# Nanobody design against an Austwickia transcriptional regulator

The target, a transcriptional regulator from Austwickia (possibly one domain of it): MEEFNKLIHSPIRLKILALLAGTNQTTHAHLQEVLGISPQHLSKQLKLLSDKGLIVTFKARKEGGSETVVFATPRGLSEFKKHRATLLHILNSLDKSPR

The starting nanobody, numbered sequentially rather than by an antibody scheme: EVQLLESGGGLVQAGDSLRLSCAASGRISDRRIYGWFRQAPGKEREFVAAIILIVRYAYYADSVKGRFTISRDNAKNTVYLQMNSLKPEDTAIYYCAATLLSNDTDIDDADDVDYWGQGTQVTVSS

Predicted structure:
């Protein structure tokens, strides 16, 4: 029960996967804006996730240039949902009512 | 060590439809991008469509958006390009392409392609 996904249980990486669970896809630029971190910091976080197969990224052409598109993989969504359930279970079991 | 075999090309009339197939053999990975490029006489090879298998996402060049559809038959390891409302400008050799997805992969850049098929001719008469 207390075995957290160490990769997902991080302030930035948790937010990335939570956003992807709600939107299916995003961009590097959008994540920079939402998370308020440097491009270099975000790229390191995305690489950690992609190296473990939780997301994929690729470049695609758009208006006058290219952008980096970010998707959660089926495994990434599954691991995030499992981690979320573990967190909720822990928090609910600490309350006085049956959970 | 991926081998790609295109089929389904031919001569058609403007407004017709045609479906290209690309059978993939060798080591198959869900981290693959499969796609189609085309080359008209005297022109550079240009991107047509791609499908990113692991997220089942399809991406199209603006010139074919709404007319062409890329898809995959998982059971047959085959990628299809359904081409509707064909125009003479679509006349080209169509190449199947396979690319291993990485963080820096440019899905519409021929220079990032790892494996090419032999090509199949599509000719659209006016």
């Amino acid at each position: 029960m207390e075995e957290f996904n160490k990769l997902i249980h991080s302030p930035i990486r948790l937010k990335i996967l939570a956003l992807l669970a709600g939107t299916n896809q995003t961009t590097h630029a959008h994540l920079q804006e939402v998370l308020g971190i440097s491009p270099q910091h975000l790229s390191k976080q995305l690489k950690l996730l992609s190296d473990k197969g939780l997301i994929v990224t690729f470049k695609a052409r758009k208006e006058g240039g290219s952008e980096t598109v970010v998707f959660a993989t089926p495994r990434g969504l599954s691991e995030f949902k499992k981690h979320r359930a573990t967190l909720l279970h822990i928090l609910n079991s600490l309350d006085k009512s049956p959970r | 060590e991926v081998q790609l075999l295109e089929s389904g090309g031919g001569l058609v009339q403007a407004g017709d439809s045609l479906r290209l197939s690309c059978a993939a053999s060798g080591r198959i990975s869900d981290r693959r991008i499969y796609g189609w490029f085309r080359q008209a006489p005297g022109k550079e090879r240009e991107f047509v469509a791609a499908i990113i298998l692991i997220v089942r996402y399809a991406y199209y060049a603006d010139s074919v958006k709404g007319r062409f559809t890329i898809s995959r038959d998982n059971a047959k390891n085959t990628v299809y390009l359904q081409m509707n409302s064909l125009k003479p400008e679509d006349t080209a050799i169509y190449y199947c392409a396979a690319t291993l997805l990485s963080n820096d992969t440019d899905i519409d850049d021929a220079d990032d392609v790892d494996y090419w098929g032999q090509g199949t001719q599509v000719t659209v008469s006016s």

Binding was never measured, and every structure and outcome described here is a computed prediction.

1. Y57L + D104E + D106Y + D108P made the nanobody a poorer predicted binder, so the start remained the working design. Binder Y57 had rested against target F58 and F71, while binder D108 formed a salt bridge and a hydrogen bond with target R61. Proline cannot replace that carboxylate, but the variant had no reliable placement in which to check this explanation.

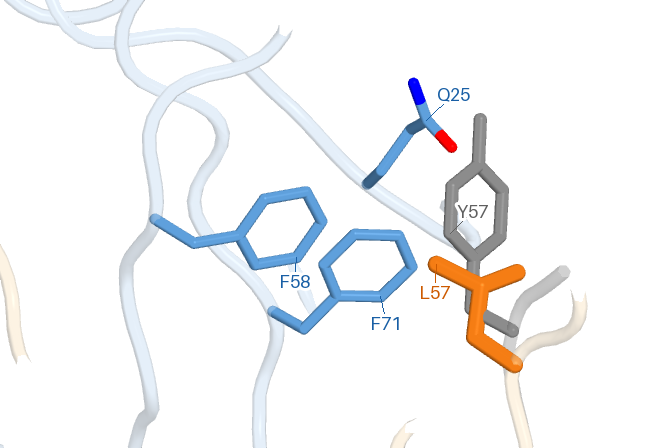
Y57L, with the old side chain gray, the new one orange, and target Q25, F58 and F71 blue. The close-ups each come from a single predicted structure, whose polar contacts are dashed; some don't hold up in repeat predictions, and the text doesn't count them.

2. I52T + I54N + D108E ranked lower than the start. In CDR2, I52 had covered target F58, and I54 target V56 and T73. Polar replacements probably suited this largely hydrophobic patch less well, though the new binding geometry was uncertain.

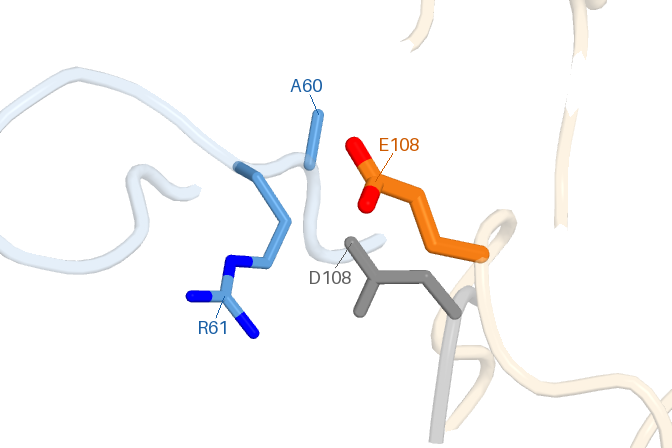
D108E beside target A60 and R61.

3. I54D + Y57Q + Y59P + T105D brought a large predicted loss and no dependable complex. The changes put a charge where I54 had met target V56, and removed the rings that lay against target F58, F71 and A60. Proline also lacks the hydroxyl with which binder Y59 could bond to the backbone of target R61.

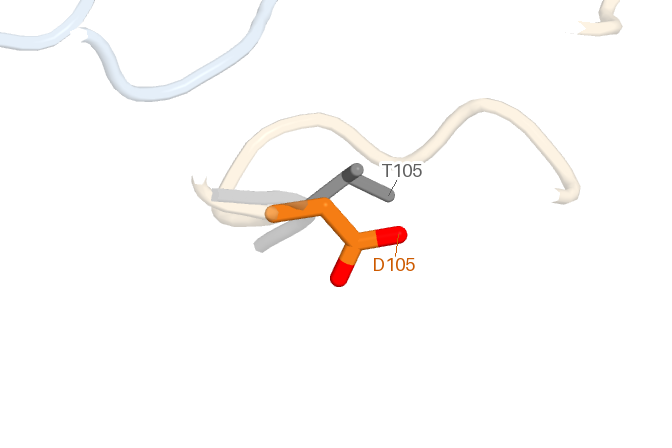
T105D, laid onto the earlier design's pose, with no target residue near enough to draw.

4. N103F + D104M + D106A ranked higher and became the working design. In CDR3, N103 had hydrogen-bonded to target S50 and T57; F103 instead nestled against both, plus L46 and K47 of the target helix. D104 had only grazed target K59, whereas M104 lay against target K59 and T68 and made a backbone-to-backbone hydrogen bond with target T57. Added burial and strand pairing plausibly outweighed the costs: A106 scarcely reached target K59, binder L101 left target F58, and binder D108 lost its salt bridge.

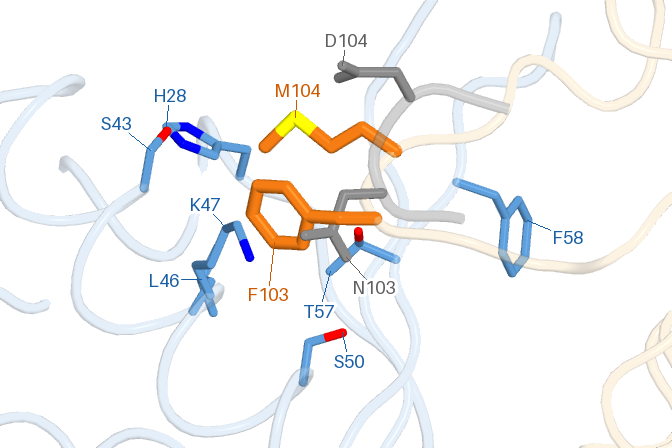
N103F + D104M among target L46, K47, S50 and T57.

5. I52V + V55I + L101G + F103Y was a poorer predicted binder than variant 4. The CDR2 changes preserved their contacts, but glycine gave up L101's hold on target V56. Binder Y103 gained a hydrogen bond to the backbone of target S43 while losing target S50, and binder M104's backbone pairing disappeared. The new bond apparently did not repay these losses.

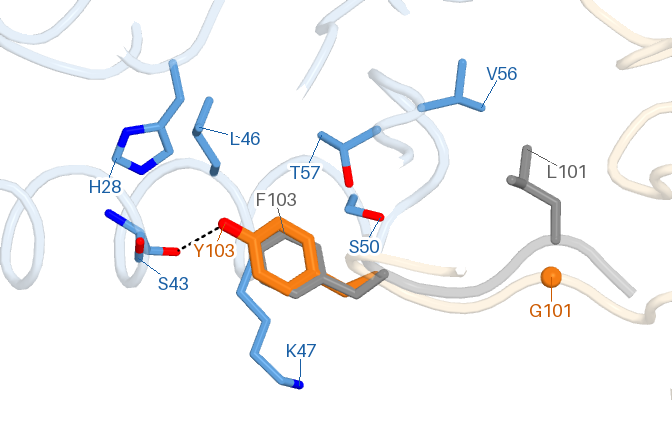
F103Y + L101G with target S43, L46, K47, S50, V56 and T57.

6. Y57H + S102N + I107M gave a predicted loss. The smaller H57 retained target F71 but not F58, and M107 kept its backbone bond to target K59 while losing target A60. Binder position 102 remained marginal, so thinner coverage of the target strand seemed the likelier cause.

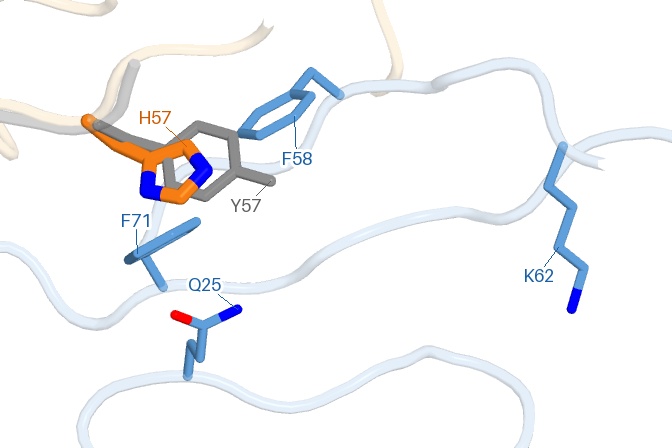
Y57H near target Q25, F58, K62 and F71.

7. Y59W + L101K + S102D ranked far lower, and the variant could not be placed reliably. Binder Y59 had engaged target A60 and R61, and binder L101 target V56. A bulkier ring at the first site or new charges around the second could have been responsible.

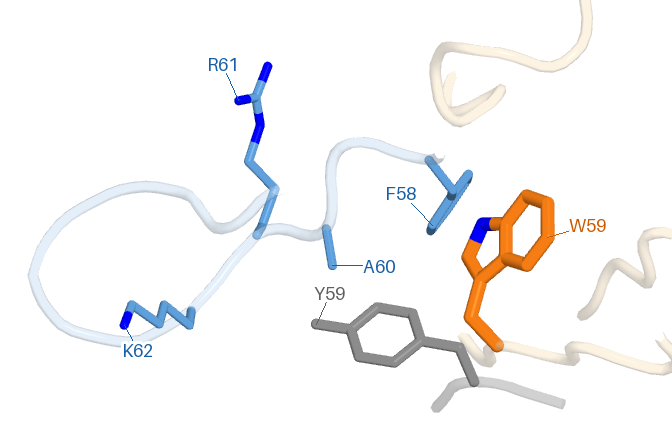
Y59W alongside target F58, A60, R61 and K62.

8. I54V + Y59L + F103Y + I107L produced a much poorer predicted binder. V54 still met target T73, but L59 lacked the hydrogen bond to target R61, and L107 no longer reached target A60. As in variant 5, Y103 bonded to target S43 and binder M104 lost its backbone pairing, suggesting that the added hydroxyl shifted the loop.

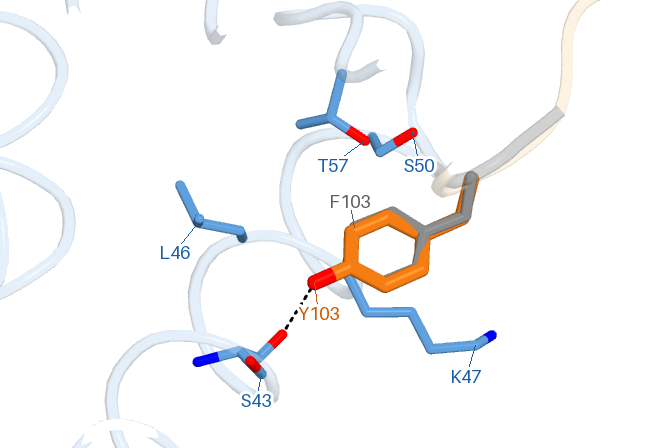
F103Y with target S43, L46, K47, S50 and T57.

9. R31T + I52M + Y57L ranked lower. M52 and L57 kept their predecessors' partners, target F58 and, for L57, also F71. Only binder R31's faint contact with target G53 and V56 vanished, so the contacts did not clearly explain the result.

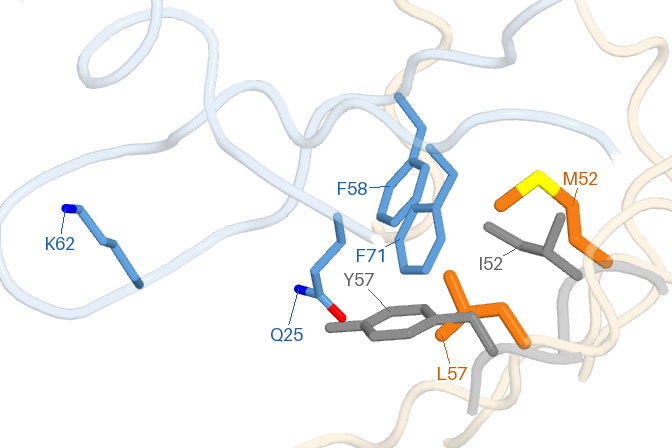
Y57L + I52M around target F58 and F71.

10. I54M + F103L + T105H led to a large predicted loss, with the binding mode unresolved. Leucine may have filled the site at target L46, K47 and S50 less fully than phenylalanine. Binder T105 had paired with the backbone of target K59, an extended arrangement that beta-branched threonine generally favors more than histidine does.

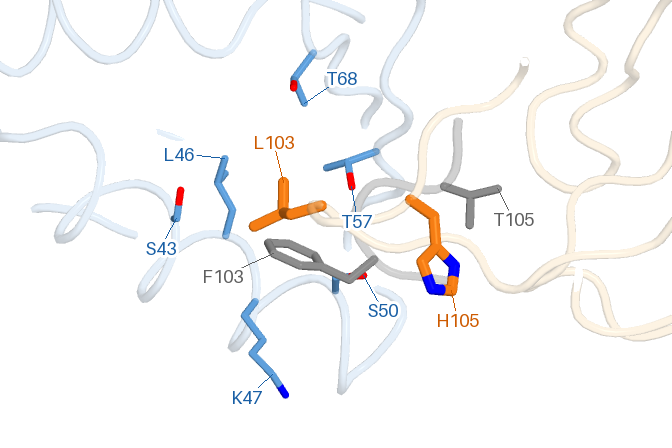
F103L + T105H near target L46, K47, S50, T57 and T68.

11. S102F + A106W + I107F was a poorer predicted binder. W106 spread across target K59, A60, R61 and S66, and binder D108 and D109 gained salt bridges to target R61. However, F107 lacked I107's backbone bond to target K59, which may have mattered more than the added surface contacts.

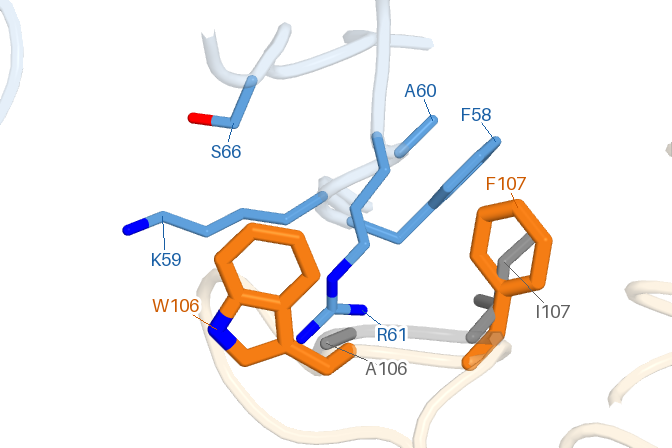
I107F + A106W with target F58, K59, A60, R61 and S66.

12. Y57F + Y59N + F103V + I107V ranked lower, leaving variant 4 as the working design. Binder positions 57, 59 and 107 kept or extended their contacts. The small V103, however, only brushed target S50 and T57, and binder M104 lost its hydrogen bonds to target T57 and its contact with target T68. A loosened CDR3 was the probable cause.

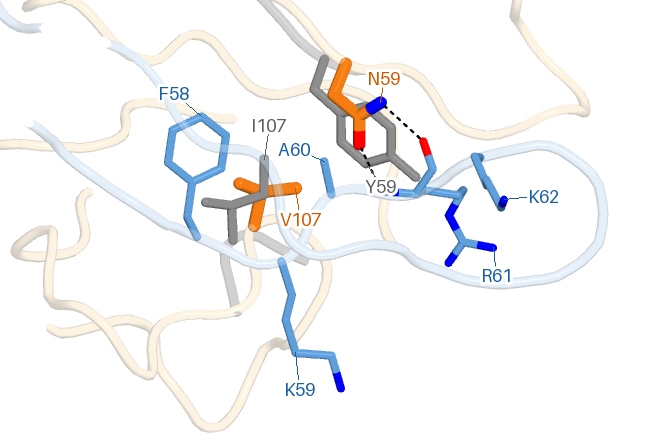
I107V + Y59N along target F58, K59, A60 and R61.

13. R32W + V55I + S102G gave a predicted gain and became the working design. I55 met target V56 and F71 as valine had, binder position 32 still had no stable contact, and G102 only skimmed target T57. The contacts offered no explanation, though fuller hydrophobic packing or an easier turn at glycine was possible.

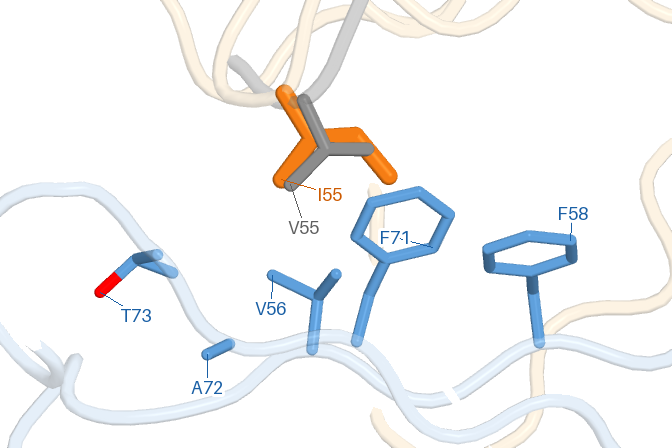
V55I beside target V56, F58, F71 and T73.

14. R31S + I52Q + G102I + M104L ranked far lower than variant 13 and yielded no trustworthy complex. Glutamine put a polar group where I52 had met target F58. Branched side chains at binder positions 102 and 104 may also have disturbed the loop where M104 had fitted against target T57, K59 and T68.

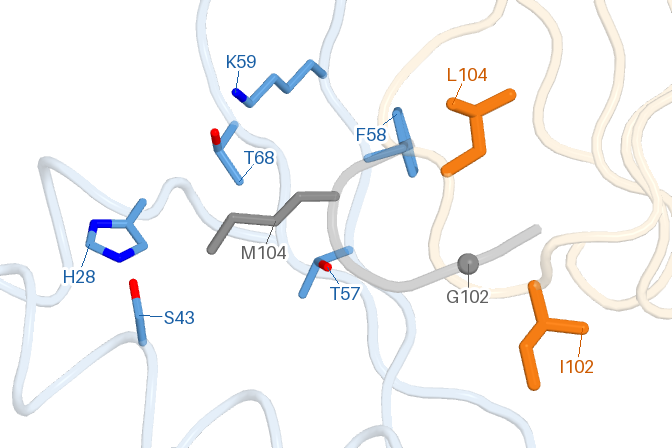
M104L + G102I, laid onto the earlier design's pose, with target T57, F58, K59 and T68.

15. R56S + A106P + A110P ranked about level with the working design and was not adopted. Binder positions 56 and 110 had no lasting target contact before or after, and P106, like alanine, hardly reached target K59. Binder F103 lost its contact with target T57 at no evident net cost.

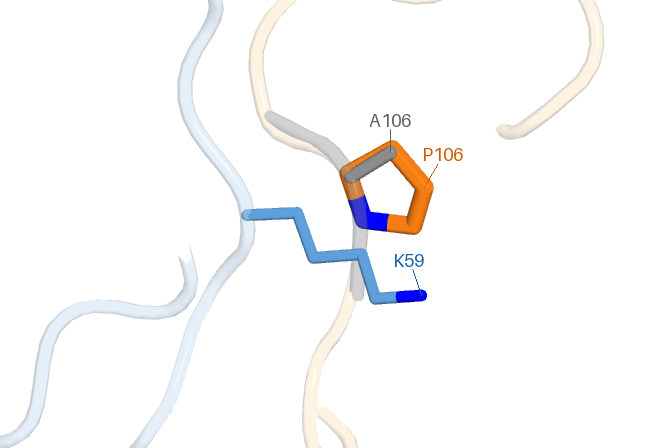
A106P next to target K59.

16. I55T + L101I + F103M + A106L was a much poorer predicted binder, with no credible placement. Threonine added polarity where I55 had covered target V56 and F71, and methionine replaced the ring facing the target helix. Either could have hurt, as could the reshaping of binder L101 beside target V56.

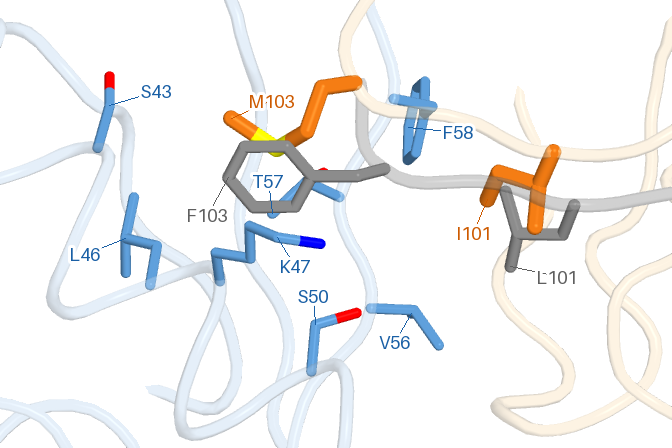
F103M + L101I among target L46, K47, S50, V56 and F58.

17. I33V + R56S + A106P + D109S ranked higher than variant 13 and became the working design. P106 now sat against target K59, which alanine had only grazed, while the other changed residues made no consistent target contact. Since R56S and A106P also appeared in the level variant 15, the gain presumably involved I33V, D109S or the absence of A110P.

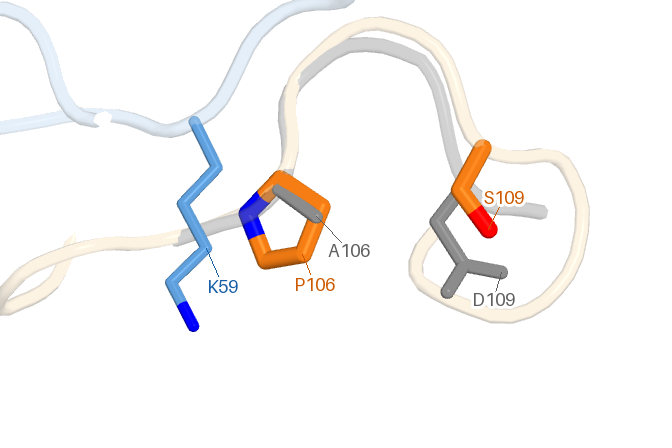
A106P + D109S with target K59.

Variant 17 was the best design, ranking far higher than the start and having a confidently predicted interface. It carried R32W + I33V + V55I + R56S + S102G + N103F + D104M + D106P + D109S.

Its sequence: EVQLLESGGGLVQAGDSLRLSCAASGRISDRWVYGWFRQAPGKEREFVAAIILIISYAYYADSVKGRFTISRDNAKNTVYLQMNSLKPEDTAIYYCAATLLGFMTPIDSADDVDYWGQGTQVTVSS

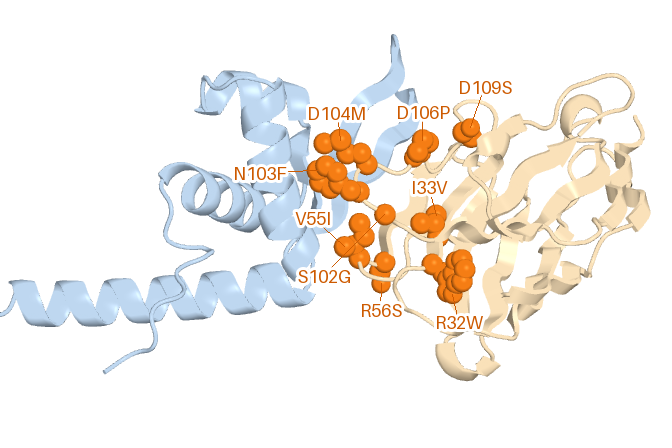
The whole final complex, with the target pale blue, the binder pale orange and side chains that differ from the start as orange spheres.

The predictions favored a binder that covered the target's sheet with hydrophobic side chains and paired with its backbone at T57 and K59. Changes always came in groups, so preferences at single positions remain inferences. In CDR2, the favored residues were aliphatic at 52, 54 and 55, over target F58, T73, V56 and F71. Tyrosine suited binder position 57, against target F58 and F71, and position 59, reaching target A60 and R61.

In CDR3, the predictions favored leucine at 101 against target V56, a small residue at 102, phenylalanine at 103 against the target helix, and methionine at 104 against target K59 and T68. Binder M104, T105 and I107 supplied the backbone pairing, compact alanine or proline suited 106, and D108 hydrogen-bonded to the backbone of target R61. The predictions disfavored polar or charged residues at binder positions 52, 54, 55 and 101, larger residues at 102, and every tested replacement of F103. Extra salt bridges or side-chain hydrogen bonds did not rescue variants that lost backbone pairing.